The binder covers a patch of strands and loops on a eukaryotic peptide-methionine (R)-S-oxide reductase, where aromatic rings, cysteines and glycines lie among charged side chains. It is a 71-residue minibinder that meets this surface mainly through its second and third helices.

Target sequence: MAMEAADRSLPKTDEEWRGLLTQEEYRVLRGKGTERAGTGEYNKFYPAVGCFVCRGCATPLFPAKSKFDSGCGWPAFDSAYKGKVTALEDLSMGVKRWEIICNTCGGHLGHVFFGERFTSTNERHCVNSISIKYQKEEPSPLLETELLKAKVKDADAL

Starting binder: MKKKKTKLSDEDFERLVEKYDKLGQFTMDSVKDLIEILKEEYGIDDPKLIRKKLKEFIKAYNKYLDEKAKQ

Structure prediction before any mutation:
């Protein structure tokens, strides 16, 4: 379907998202599913340049150089572009978890984990390959990265 | 005190595969659980070694799933 120039806003309803996304993209980005470990397009892909954008809305989320080999079976990133990834508290499993979503469209990315010592940032954004898309073009060099650890600490302040 | 292993045997991998198969899937939370098992039961606390063992487990788990799907 061809989109008109004035109609480039994000989908607002589940039906609009289902019309734009493949069934598997919808299951993960909107339904909070998880792709099978070790199978994703980007699992063994470590580009030297560029970034990964949200597959639902094209917002830049992770620099390519933040991607690291965690061994966990999903793409892993040690940081995110400032203001682009939101951590949401998830207590559904009886322990505190931090779901990560695209800050622009709310698309489910995966979860962030802390304290594992895989990288010097000590945080691992564990992301479904199908939630992201690689692009060789980098965003503005002024777009800095940030660590979500400080933000989740603020969210826990009650 | 429980004797710690520093190496996973084929039987250890099979037991772990069965655990996650009974749970219905291997999720991102399963990785956190497996890291704790490696630390507590096997004394594997070096991040480089943990990463190596995770890779070995994922490979074994997916092989198991692929073989199961052929049945």
């Amino acid at each position: 379907m061809a989109m008109e120039a004035a109609d480039r806003s994000l989908p607002k309803t589940d039906e609009e998202w289902r019309g734009l996304l493949t069934q598997e993209e919808y299951r993960v980005l909107r339904g909070k599913g998880t792709e099978r470990a070790g199978t994703g397009e980007y699992n063994k892909f470590y580009p030297a340049v560029g970034c990964f954008v949200c597959r639902g809305c094209a917002t830049p989320l992770f620099p390519a150089k933040s991607k690291f080999d965690s061994g966990c079976g999903w793409p892993a990133f040690d940081s995110a572009y400032k203001g682009k990834v939101t951590a949401l508290e998830d207590l559904s499993m009886g322990v505190k978890r931090w779901e990560i979503i695209c800050n622009t469209c709310g698309g489910h990315l995966g979860h962030v984990f802390f304290g594992e010592r895989f990288t010097s940032t000590n945080e691992r954004h564990c992301v479904n390959s199908i939630s992201i898309k690689y692009q060789k073009e980098e965003p503005s060099p002024l777009l800095e990265t940030e660590l979500l650890k400080a933000k989740v600490k603020d969210a826990d302040a009650l | 005190m429980k004797k710690k292993k520093t190496k996973l045997s084929d039987e250890d991998f099979e037991r772990l595969v069965e655990k996650y198969d009974k749970l219905g899937q291997f999720t991102m939370d399963s990785v956190k659980d497996l890291i704790e098992i490696l630390k507590e039961e096997y004394g594997i606390d070096d991040p480089k070694l943990i990463r190596k063992k995770l890779k070995e487990f994922i490979k074994a788990y997916n092989k198991y799933l692929d073989e199961k799907a052929k049945q």

Every structure and outcome here is a computed prediction, with no binding measurements behind it. Each trial makes replacements in the baseline, the best binder so far.

What is your verdict on K32H with K39R, both in helix 2: tighter, looser or the same binding?

Result: Predicted tighter, and the pair enters the baseline. H32 keeps the lysine's packing against target F113 and adds a hydrogen bond to target E116. Position 39, previously without a steady partner, now bonds to the E116 backbone and rests against target R117 despite their like charges. Either replacement could be responsible.

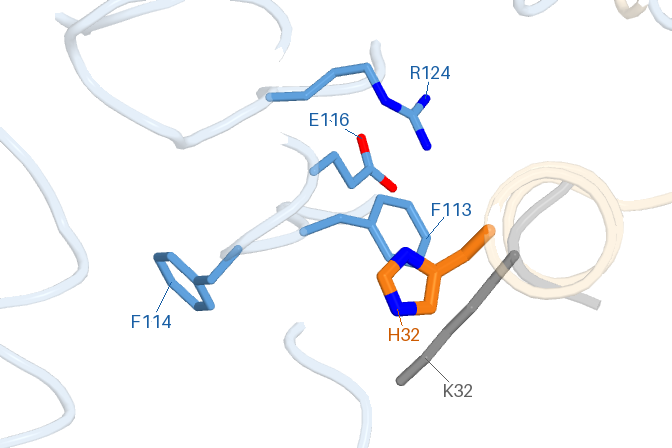
K32H beside target F113 and E116, with the old side chain gray, the new one orange and target residues blue. Dashes in these pictures mark polar contacts in a single prediction; the text follows the consensus of the predictions, so the two can differ.

Would the variant with T27L and M28I bind less well than the baseline?

Result: Yes, far less well in the model. In helix 2, M28 nestles among target T34, W74, G110, F113, C126 and V127, whereas isoleucine only grazes W74. Loop position 27 has just a glancing contact to lose, so the loss of methionine's long, flexible reach is the likelier cause, though the pairing leaves this unproven.

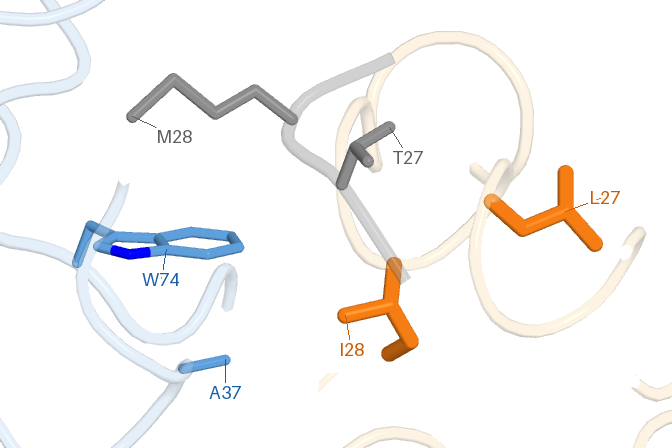
M28I and T27L near target A37 and W74, with the old binder overlaid on the new pose.

Could you say whether D66P, in helix 3, is likely to hurt the interaction?

Result: Yes, it is predicted to hurt. The salt bridge to target R36 disappears, and binder N62 loses part of its hold on that arginine. Proline may also distort the helix.

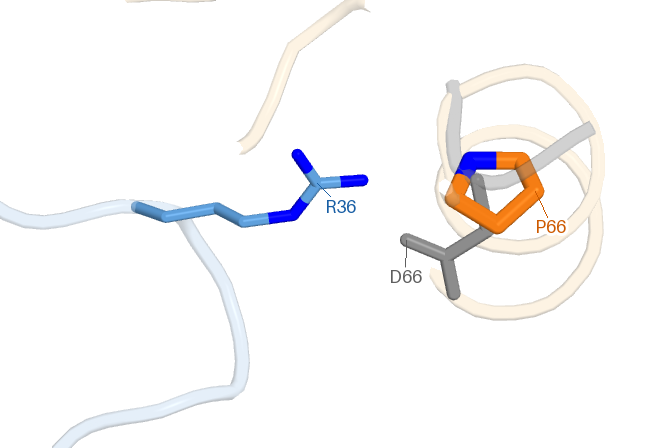
D66P beside target R36.

Is binding tighter, looser or the same with N62Q?

Result: Predicted looser. In helix 3, asparagine hydrogen-bonds to target R36 and the backbone of target A37, while glutamine merely brushes both. One extra methylene probably puts the amide out of register.

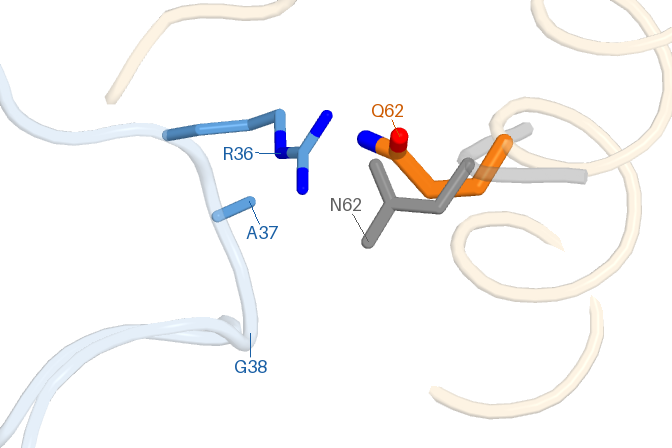
N62Q beside target R36, A37 and G38.

Would I58H with N62K, both in helix 3, weaken binding?

Result: Yes, weaker binding is predicted. H58 gains a hydrogen bond to the backbone of target C72 but gives up isoleucine's packing against target A37. K62 finds no lasting partner, and binder D66 loses its bridge to target R36. Lysine may suit that positive neighborhood poorly.

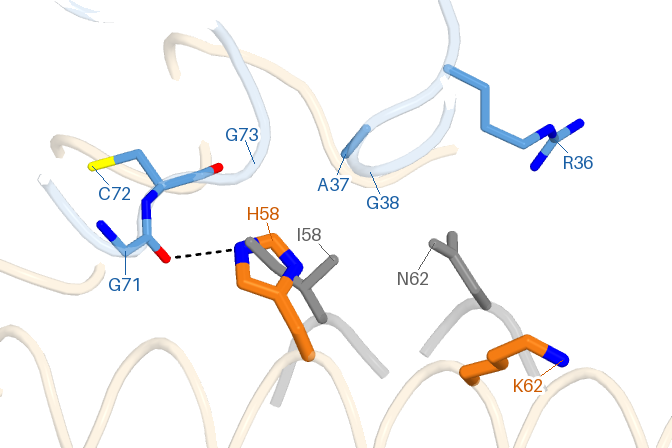
I58H and N62K near target R36, A37 and C72.

Do you expect D29G, in helix 2, to hurt the interaction?

Result: No, it is predicted to help, and it joins the baseline. Aspartate's salt bridge to target R97 gives way to a hydrogen bond from the glycine backbone, while binder D33 takes over the bridge. Removing the side chain may let the arginine settle between both partners.

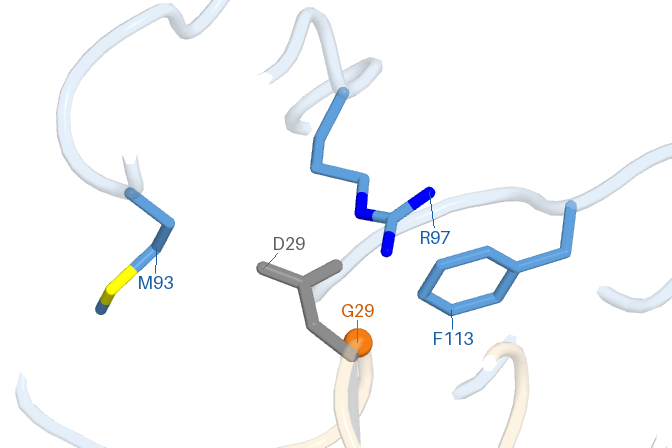
D29G near target M93, R97 and F113.

How would you call D45N: tighter, looser or the same?

Result: About the same in the model, so the baseline stays. This loop residue trades a salt bridge with target R117 for a faint touch, suggesting that the bridge contributes little.

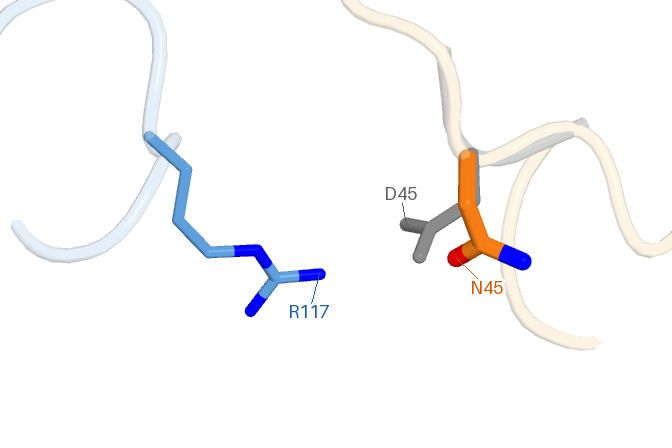
D45N beside target R117.

Would the D45Y variant bind less well than the baseline?

Result: No, it is predicted to bind about as well, and D45 stays. Tyrosine makes no steady target contact, so the bridge to target R117 again looks dispensable.

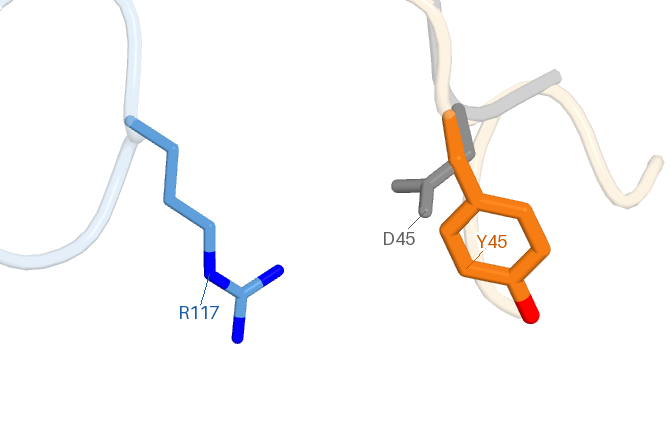
D45Y beside target R117.

Could you judge whether D33T with I35P is likely to do harm?

Result: Yes, the predicted harm is large. In the baseline, D33 pairs with target R97 and I35 lies against target E116 and F118. The variant cannot be placed reliably, so its contacts are unknown. Proline may break helix 2, but its effect cannot be separated from the lost charge.

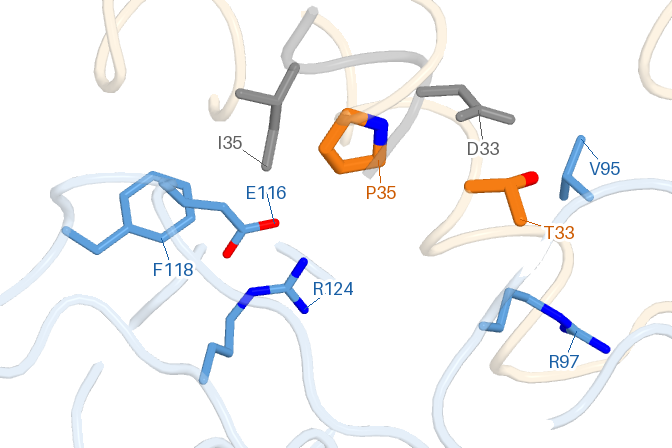
I35P and D33T with target R97, E116 and F118.

What is your verdict on V31S, in helix 2: tighter, looser or the same?

Result: Predicted tighter, and the baseline adopts it. Valine touches target C72 and W74; serine keeps the C72 contact and hydrogen-bonds to target R124. A small polar group appears to serve better beside this arginine.

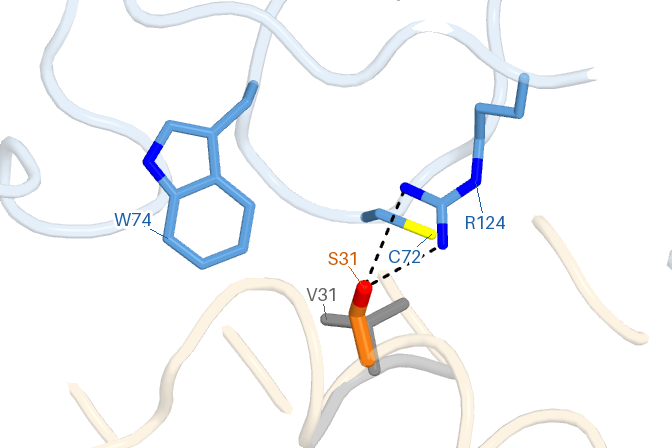
V31S among target C72, W74 and R124.

Would M28H make the binder hold less well?

Result: No, computed binding is about equal, and M28 stays. Histidine retains most of methionine's packing and hydrogen-bonds to target W74, N128 and the C126 backbone. The pocket seems to accept a polar residue that fills it.

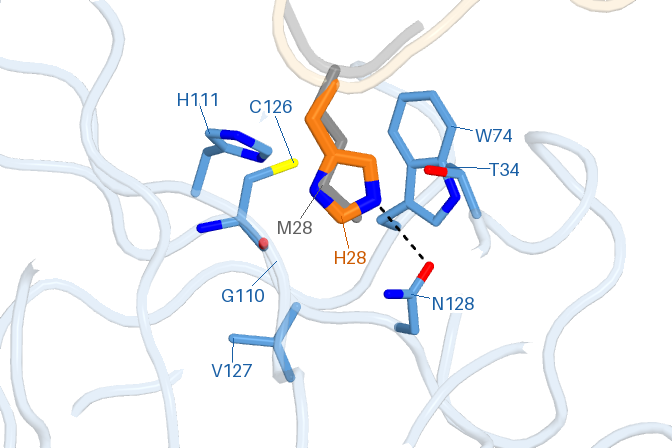
M28H among target W74, C126 and N128.

Is I58V likely to hurt the interaction?

Result: No, little change is predicted, and I58 stays. The shorter valine keeps target A37 but leaves target C72, while binder K55 gains a backbone hydrogen bond to target G71, perhaps compensating.

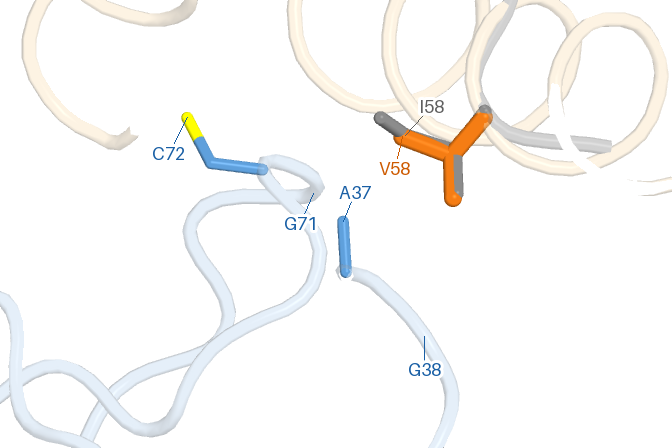
I58V near target A37, G71 and C72.

Is binding tighter, looser or the same with H32L and I35Y?

Result: Predicted about the same, so neither is kept. L32 still lies against target F113 and E116 but lacks histidine's hydrogen bond. Y35 preserves isoleucine's packing and bonds to target R117 and the E116 backbone, as binder R39 loses its grip on both. Gains and losses may cancel.

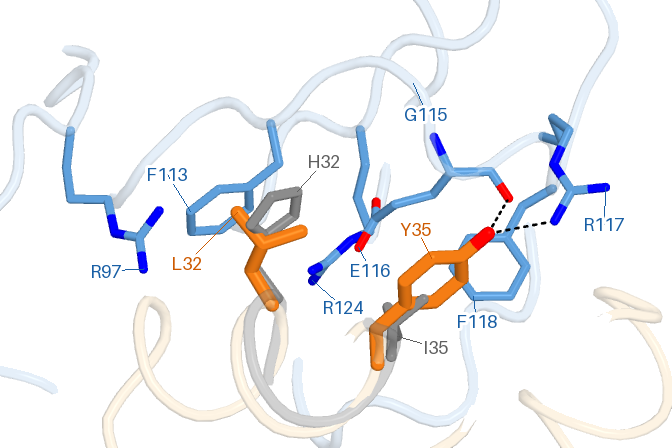
H32L and I35Y near target F113, E116, R117 and F118.

Would the I50V variant bind less well than the baseline?

Result: No, about as well in the model, and I50 stays. Both side chains reach target F118 from helix 3, so the extra carbon seems unnecessary.

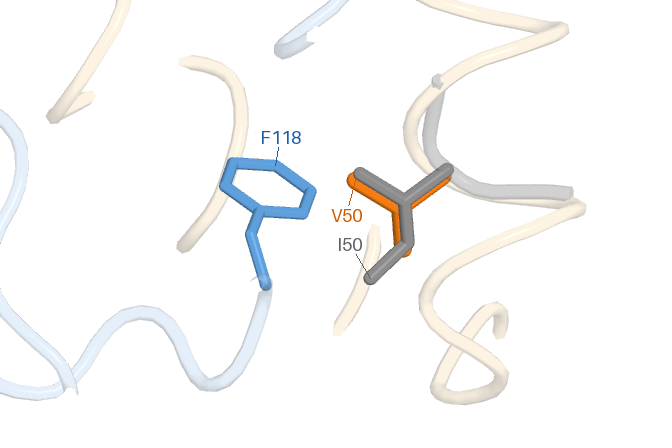
I50V beside target F118.

Could you say whether S31D is likely to hurt?

Result: No, the interaction is expected to stay much the same, and S31 remains. Aspartate turns the hydrogen bond with target R124 into a salt bridge, but binder G29 and D33 lose their bonds to target R97, possibly offsetting it.

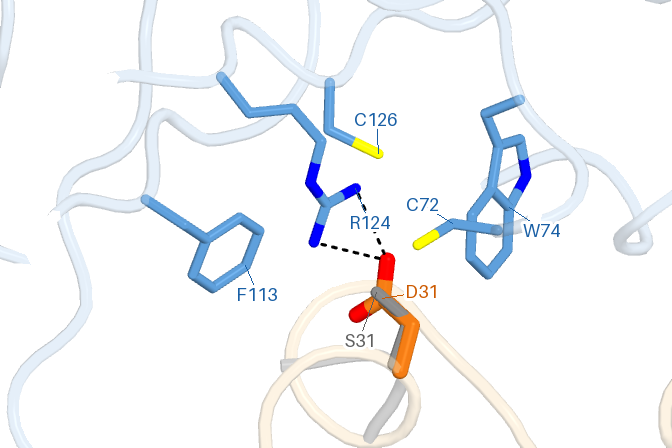
S31D among target C72, W74 and R124.

How would you call S31L with R51H: tighter, looser or the same?

Result: Predicted far looser. Leucine touches target C72 and W74 but forfeits the bond to target R124. In helix 3, H51 keeps arginine's packing against target D69 and S70 and adds hydrogen bonds to target D69 and G71, while binder L54 loses contact with that glycine. The contacts do not explain so large a drop.

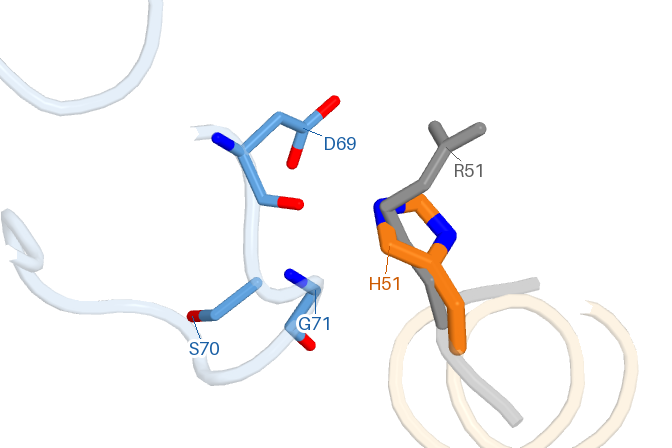
R51H beside target D69, S70 and G71.

Would the variant with T27F and L54I bind less well than the baseline?

Result: Yes, it is predicted to bind less well. Position 27 goes from skimming target W74 to resting against target M93, and position 54 shifts from target G71 to C72. Binder G29 and D33 lose their bonds to target R97, which may contribute, though neither replacement can be singled out.

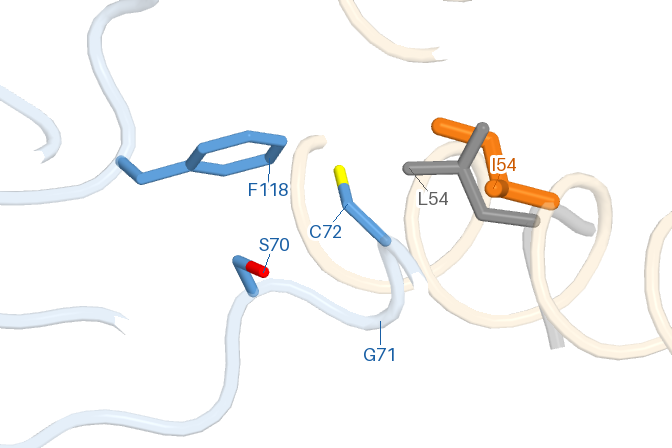
L54I near target G71, C72 and F118.

The best design carries D29G, V31S, K32H and K39R. It is predicted to bind far better than the starting binder, with a confidently modelled interface.

Final binder: MKKKKTKLSDEDFERLVEKYDKLGQFTMGSSHDLIEILREEYGIDDPKLIRKKLKEFIKAYNKYLDEKAKQ

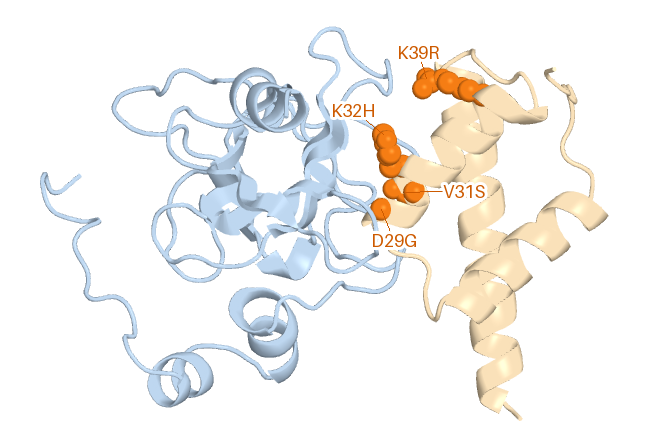
The final complex, with the target pale blue, the binder pale orange and side chains that differ from the start as orange spheres.

Against this target, the predictions favor a residue at binder position 28 that fills the pocket around target W74, either methionine or histidine. Along helix 2, they favor glycine at 29 with D33 to engage target R97, serine or aspartate at 31 for target R124, and the H32 and R39 pair by target E116. On helix 3, they favor asparagine at 62 and aspartate at 66 to hold target R36.

Binder positions 50 and 58 accept isoleucine or valine, and position 45 need not be charged. The predictions disfavor a longer side chain at 62, variants with proline in the contacting helices, and the pairs T27L with M28I, S31L with R51H, and T27F with L54I.